# Interface mutations in a nanobody designed against a DUF3892 protein

## The starting design

The starting design was a 126-residue nanobody modelled against a DUF3892 domain-containing protein from Microbacteriaceae. All structures and effects described here are predictions from a structural model, plausible but experimentally unverified.

Target sequence: MADYAVTGVTKDDDGDIVEVCGPWGKVSLVTAVQLLRIGSTFYVPLKNNRRADITEVRGTNRPYLRTNWDGTTKNNLEELDPC

Starting nanobody: QVQLQESGGGLVQAGGSLRLSCAASGGTSSIYLMAWFRQAPGKAREFAAGIFLEDSFMDYEDSVKGRFTISRDNAKNTMYLQMNSLKPEDTAVYYCAAWASTSGDLYDLLDSEIYWGKGTQVTVSS

In silico complex, binder last:
């Protein structure tokens, strides 16, 4: 499976992420979660060749995505440009 | 119960092309991912290409990217693998696979059933 750099997100009217995208294209949240569960990886590129890995968090109603803590209070996913 | 039948394998010279087909039948409405795996002699079965049915996102193993194209005909419940610029190292048995949800929840892959075809031989001569 592949390792996908995420450079943008699409949010719904409630501010929830429903798509992620990068140089490789765009996928819905459903497909991103499916890809994670079968062994593909996603990350947000950071400066100095670093990365914040993206993980699935299973909520009561639906899963959502978050980055691993990178030593800051920033939410690396939430601050990306729109797809 | 999903059944998968591969076809289109055969012998081809290096640089040639083949198109594999995988016809799905049975309870196909819950399928969310179809894929091709391959197994070379003496090696483990490895992912080659996959297609996610919700948004048609396509994923490829690096060694086939740019040479293989996965596609699907929803009306026929058939997935295809167009294999171009074939190399001897592409020689393998190619298996069709399908993931079907048993829970109706598109996110709950742990309750999925995985169905496999019997495989079709592809041999690429040098």
């Amino acid at each position: 499976m592949a390792d996908y750099a995420v450079t943008g997100v699409t949010k719904d009217d409630d501010g929830d992420i429903v798509e992620v995208c990068g140089p490789w294209g765009k996928v819905s949240l459903v497909t991103a979660v499916q890809l994670l569960r079968i062994g593909s990886t996603f990350y947000v590129p950071l400066k100095n060749n670093r990365r914040a890995d993206i993980t699935e968090v299973r909520g009561t109603n639906r899963p959502y995505l978050r980055t691993n803590w990178d030593g800051t209070t920033k939410n690396n996913l939430e601050e990306l440009d729109p797809c | 119960q999903v059944q998968l039948q591969e076809s289109g394998g055969g012998l081809v010279q290096a640089g040639g092309s083949l198109r594999l087909s995988c016809a799905a039948s049975g309870g196909t409405s819950s399928i969310y991912l179809m894929a091709w795996f391959r197994q070379a002699p003496g090696k483990a079965r490895e992912f080659a290409a996959g297609i996610f049915l919700e948004d048609s996102f396509m994923d490829y193993e690096d060694s086939v990217k740019g040479r293989f194209t996965i596609s699907r005909d929803n009306a026929k419940n058939t997935m295809y693998l167009q294999m171009n610029s074939l190399k001897p190292e592409d020689t393998a048995v190619y298996y069709c696979a399908a993931w079907a949800s048993t829970s109706g929840d598109l996110y709950d892959l742990l309750d999925s059933e995985i169905y496999w075809g019997k495989g079709t031989q592809v041999t690429v001569s040098s």

Residues are numbered sequentially along each chain, not by an antibody scheme, and belong to the nanobody unless assigned to the target.

The nanobody sat against a target helix spanning V30 to I38 and its neighbouring strands. CDR2 covered both elements, while CDR1 and CDR3 lay mainly along the helix and framework F47 touched target M1. Each mutant was made from, and compared with, the best design so far, termed the parent sequence.

## L106->Y and L110->W

In CDR3, L106 rested on target V30 and hydrogen-bonded through its backbone to target Q34, while L110 grazed target R58. Replacing both with aromatics was predicted to reduce affinity. No reliable pose emerged, possibly because the rings were too bulky.

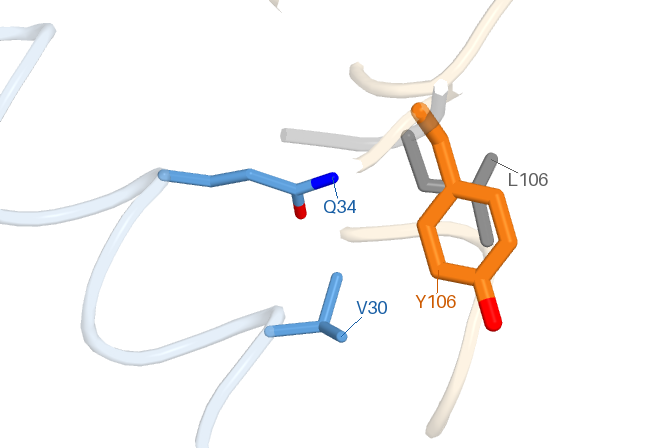
L106->Y beside target V30 and Q34, with the old side chain gray, the new one orange and target residues blue. Dashes in these pictures mark polar contacts in a single prediction; some don't hold up in repeat predictions, and the text doesn't count them.

## L106->H and L109->I

A second change to L106 was paired with one to L109, which lay against target Q34 and R37. Modelled recognition was poorer than in the parent sequence, and the mutant could not be placed with confidence. Either histidine's polarity or isoleucine's different branching could have disturbed packing on the helix.

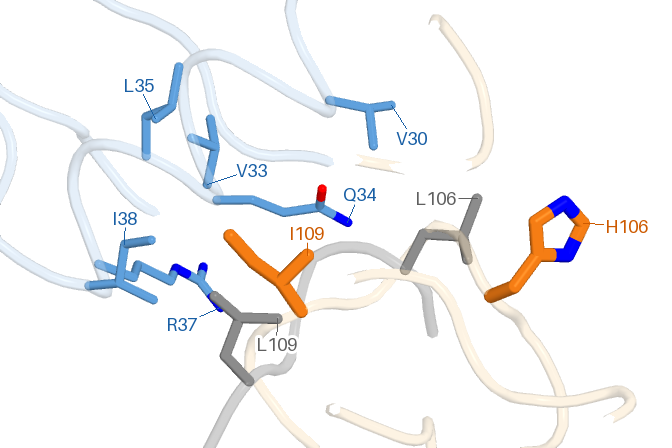
L106->H and L109->I overlaid on the parent pose, near target V30, Q34 and R37.

## F52->Y

F52 in CDR2 covered target T31, Q34, L35 and I38. With tyrosine here, predicted affinity diminished and the binding mode became uncertain. The only addition was a hydroxyl, which may have lacked room or a partner on this largely nonpolar patch.

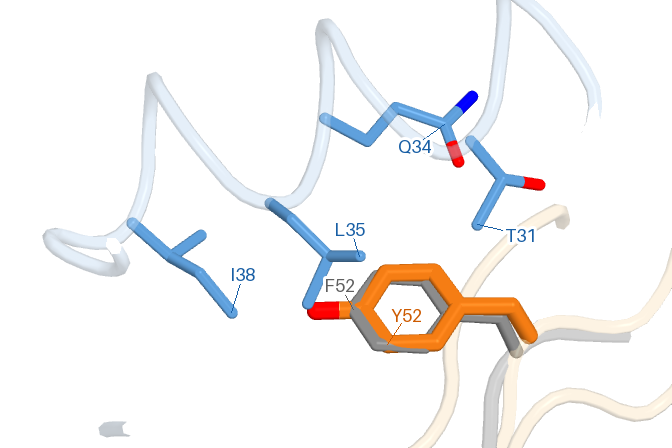
F52->Y with target T31, Q34, L35 and I38.

## D55->N and F57->W

In CDR2, D55 hydrogen-bonded to target T31 and the backbone of target S28, while F57 nestled among target Y4, W24, V27, T31 and L35. Predicted affinity for the double mutant went down. Without a dependable pose, the effects of lost charge and a larger ring could not be separated.

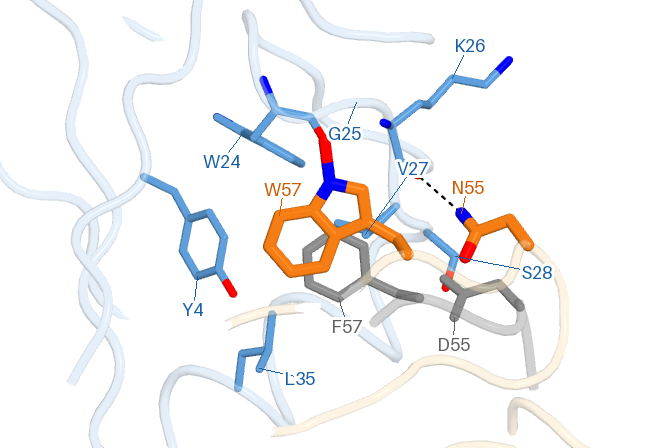
D55->N and F57->W near target Y4, W24, V27, S28 and L35.

## S112->V

S112 in CDR3 had no persistent contact with the target. The mutant's engagement likely remained steady. Valine also stayed clear of the interface, and the mutation was not retained.

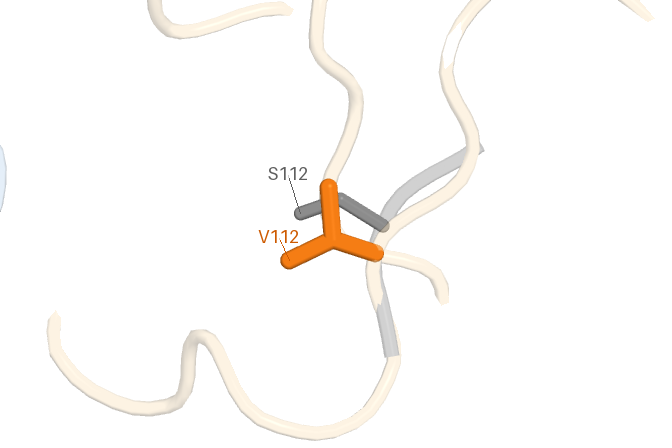
S112->V, with no target residue close enough to draw.

## D55->G

This mutation removed the side chain that met target S28 and T31. It was predicted to reduce affinity, and no convincing complex formed. Glycine probably forfeited the aspartate's hydrogen bonds and may have loosened the loop.

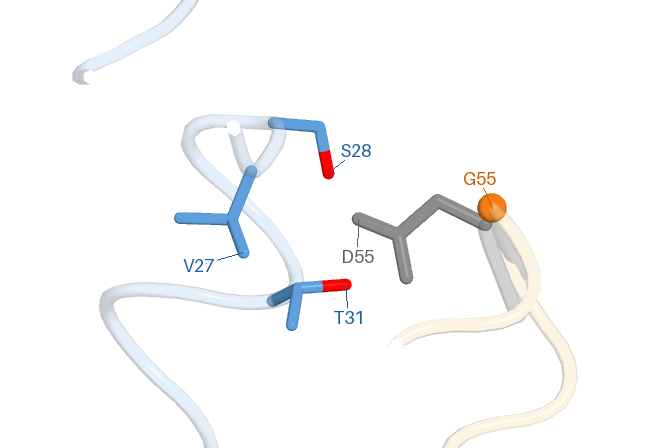
D55->G overlaid on the parent pose, beside target V27, S28 and T31.

## Y32->F and F52->W

Y32 in CDR1 leaned on target Q34, beside the helical patch covered by F52. Computed recognition of the target was poorer in this mutant, whose placement was unresolved. Tryptophan may have crowded the helix, although the lost Y32 hydroxyl could also have mattered.

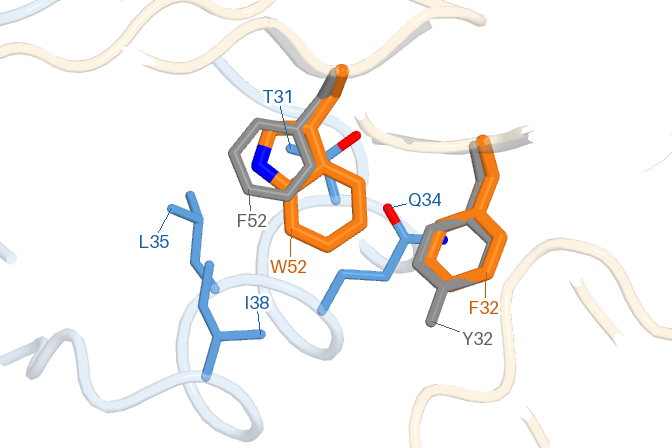
Y32->F and F52->W overlaid on the parent pose, with target T31, Q34, L35 and I38.

## F57->L and Y107->F

F57 occupied the hydrophobic patch around target W24. Y107 in CDR3 contacted target L29, V30, V33 and P63, and its backbone bonded to target R37. Predicted affinity diminished, with no trustworthy pose to show whether the missing ring or the missing hydroxyl was responsible.

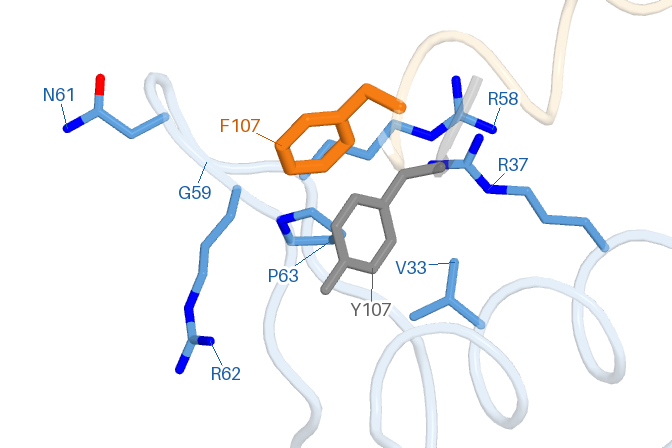
Y107->F overlaid on the parent pose, near target V33, R37 and P63.

## E54->H and F57->W

E54 in CDR2 hydrogen-bonded to target S28, close to the patch beneath F57. Predicted affinity went down, and the docking was again ambiguous. Both mutants carrying W57 had fared poorly, consistent with limited space, but neither isolated it.

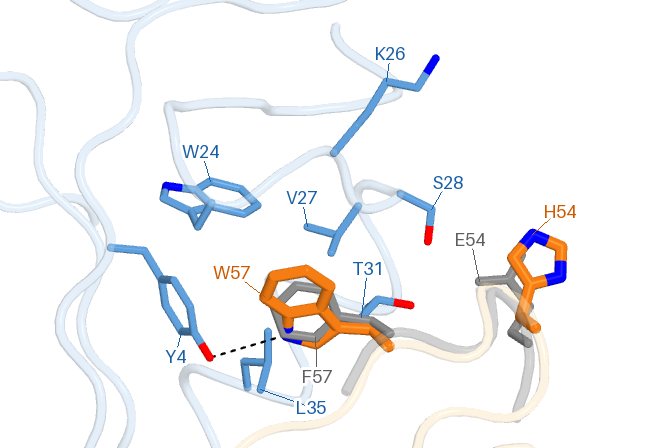
E54->H and F57->W with target Y4, W24, V27 and S28.

## M58->L and L110->D

M58 in CDR2 made no lasting contact, and L110 only brushed target R58. Engagement likely intensified, and this mutant became the parent sequence. D110 formed salt bridges with target R37 and R58, whereas L58 merely skimmed target Y4. Elsewhere, D55 gained a hydrogen bond to target S28 and E61 one to the target M1 backbone, while E54 lost its bond and F57 left target T31. Charge complementarity was the likeliest explanation, though neither mutation was tested alone.

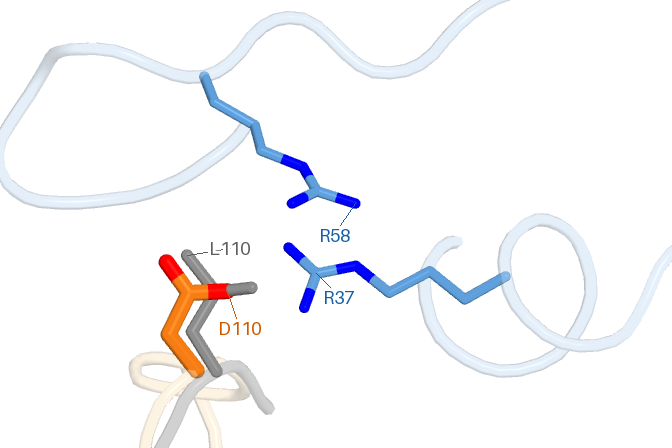
L110->D beside target R37 and R58, with the previous binder overlaid on the new pose.

## F57->M and Y107->H

F57 now contacted target Y4, W24, V27 and L35, and Y107 lay against target L29, V30, R62 and P63. Replacing both was predicted to reduce affinity sharply. No credible pose remained, suggesting that flexible methionine, smaller histidine or both fitted these surfaces poorly.

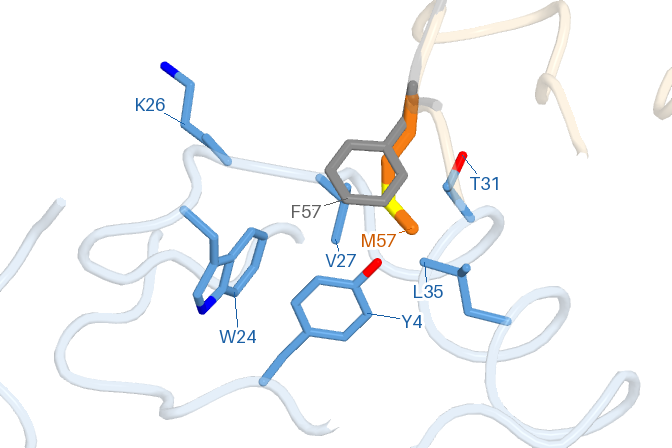
F57->M overlaid on the parent pose, among target Y4, W24, V27 and L35.

## Y32->S

The Y32 ring rested against target Q34. With serine in its place, modelled recognition was greatly improved, and the mutant became the parent sequence. S32 hydrogen-bonded to target Q34, and F57 replaced D55 in packing against target T31. A small hydroxyl-bearing residue apparently suited the glutamine amide better than a bulky ring.

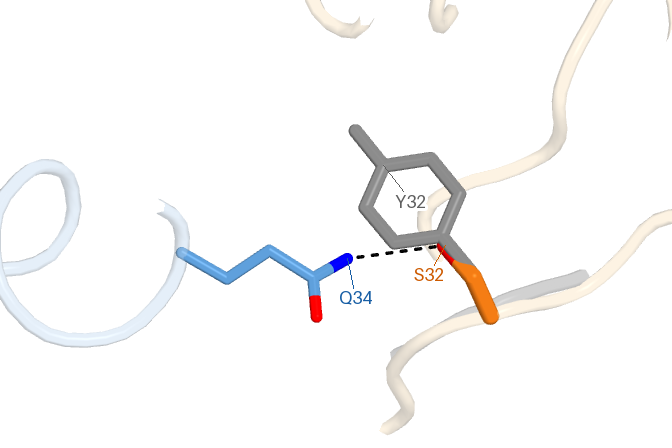
Y32->S beside target Q34.

## L109->Q and D110->E

L109 lay across target V33, Q34 and R37, while D110 paired with target R37 and R58. Predicted affinity diminished. Q109 touched only target R37, and E110 bridged only to target R58. Reduced helix coverage and the lost salt bridge may both have contributed.

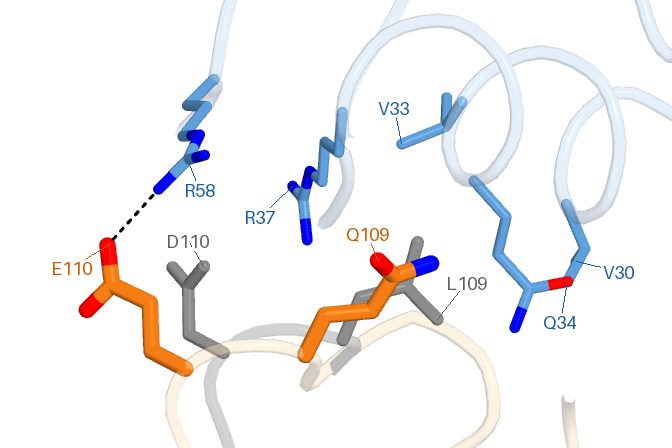
L109->Q and D110->E with target V33, Q34, R37 and R58.

## D55->S

D55 hydrogen-bonded to target T31 and to both the side chain and backbone of target S28. Predicted affinity for the serine mutant fell steeply. S55 kept those bonding partners and packed against target V27 and T31, although F57 lost contact with the latter. The contacts did not explain so large a drop; perhaps the charged carboxylate made stronger bonds.

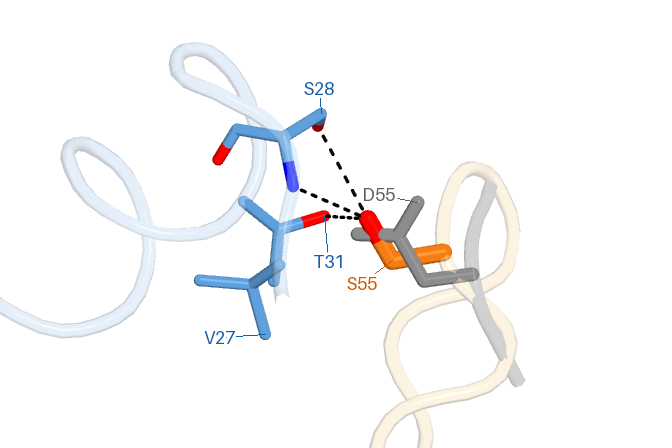
D55->S with target V27, S28 and T31.

## E54->V and S112->V

In the current parent sequence, E54 again hydrogen-bonded to target S28, and S112 remained outside the interface. Engagement likely intensified, and both mutations were carried forward. V54 lightly touched target S28, V30 and T31, while V112 contacted nothing. D55 settled against target V27 and S28, and L109 shifted from target R37 towards V30, although F57 lost target T31 and Y107 lost target R62. Since S112->V had been neutral earlier, V54 was the likelier cause, perhaps by letting CDR2 sit closer.

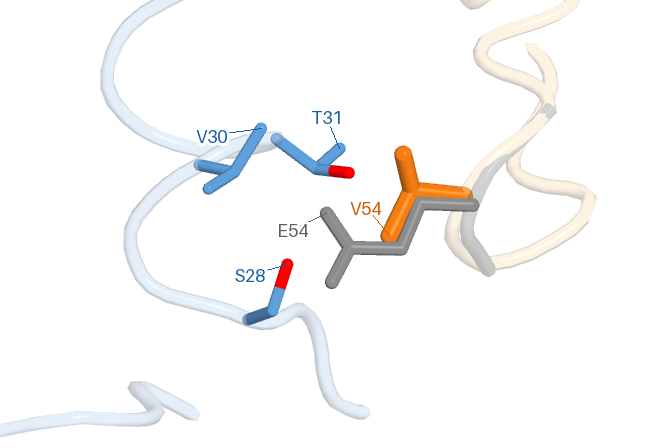
E54->V near target S28, V30 and T31.

## D55->Y and D59->M

D55 held target S28 and T31, while D59, also in CDR2, hydrogen-bonded to target Y4 and S40 and packed against target Y4 and L35. The pair of mutations was predicted to reduce affinity severely and left no well-defined pose. Losing two carboxylates probably disrupted the polar anchoring of CDR2.

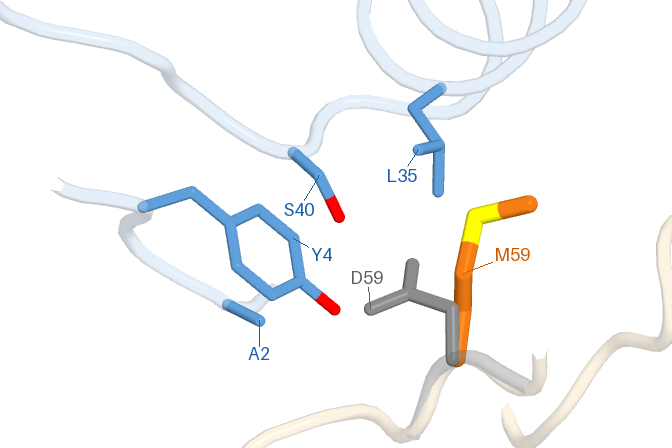
D59->M overlaid on the parent pose, with target A2, Y4, L35 and S40.

## D111->N

D111 in CDR3 made no stable target contact. Modelled recognition was about equal to that of the parent sequence, which was kept. N111 likewise found no partner, suggesting that this charge mattered little.

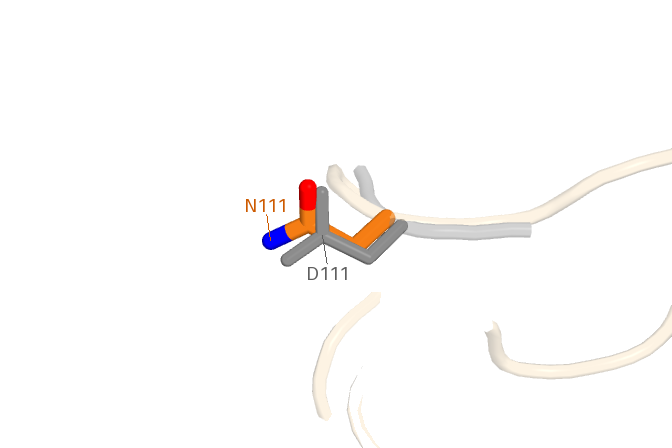
D111->N, with no target residue close enough to draw.

## S32->G and F52->Y

S32 hydrogen-bonded to target Q34, and F52 covered target T31, Q34, L35 and I38. Predicted affinity diminished greatly. G32 scarcely reached target Q34, Y52 lost target I38, and D59 no longer packed against target Y4. F52->Y had been unfavourable alone, and losing the serine's hydrogen bond may have compounded it.

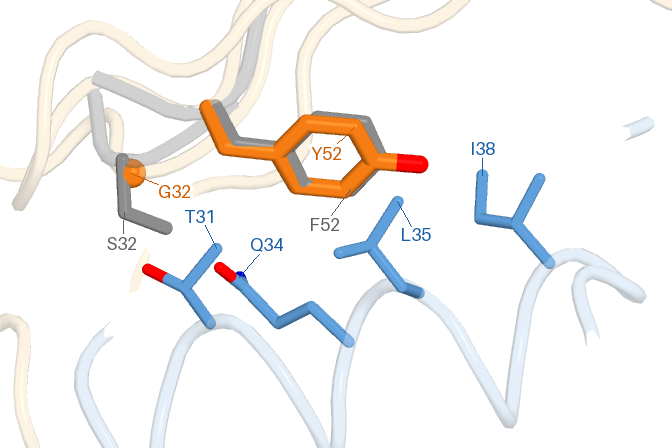
S32->G and F52->Y with target T31, Q34, L35 and I38.

## The final design and what the target favours

The best design carried Y32->S, E54->V, M58->L, L110->D and S112->V. It had a confidently modelled interface and was predicted to bind far better than the starting design.

Final nanobody: QVQLQESGGGLVQAGGSLRLSCAASGGTSSISLMAWFRQAPGKAREFAAGIFLVDSFLDYEDSVKGRFTISRDNAKNTMYLQMNSLKPEDTAVYYCAAWASTSGDLYDLDDVEIYWGKGTQVTVSS

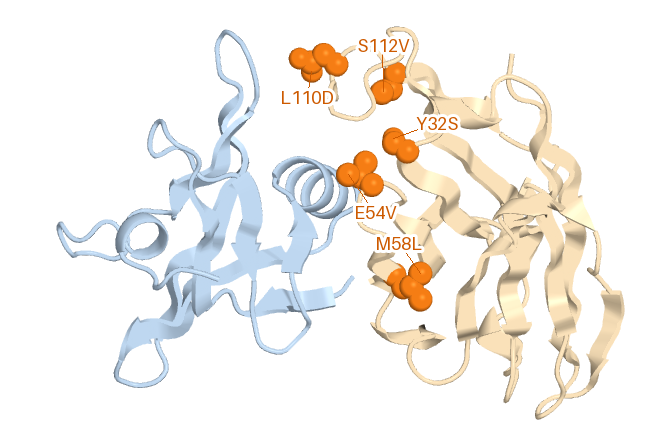
The final complex, with the target pale blue, the binder pale orange and side chains that differ from the start as orange spheres.

The predictions favoured a hydrophobic centre, with F52 on the target helix and F57 among target Y4, W24, V27 and L35. L33, F47 and W99 gathered around target I38, and Y107 and L109 covered the helix near target V30. Polar contacts framed this centre: S32 to target Q34, D55 to target S28 and T31, D59 to target Y4 and S40, and E61 to the target M1 backbone. Valine appeared to suit position 54. Aspartate appeared to suit position 110, near target R37 and R58, although its salt bridges were not among the final model's contacts.

The predictions argued most directly against replacing D55, adding a hydroxyl to F52 or keeping tyrosine at position 32. Substitutions of F57, D59, L106, Y107 and L109 also fared poorly, but only ever in pairs, while the single mutations at positions 111 and 112 made little difference.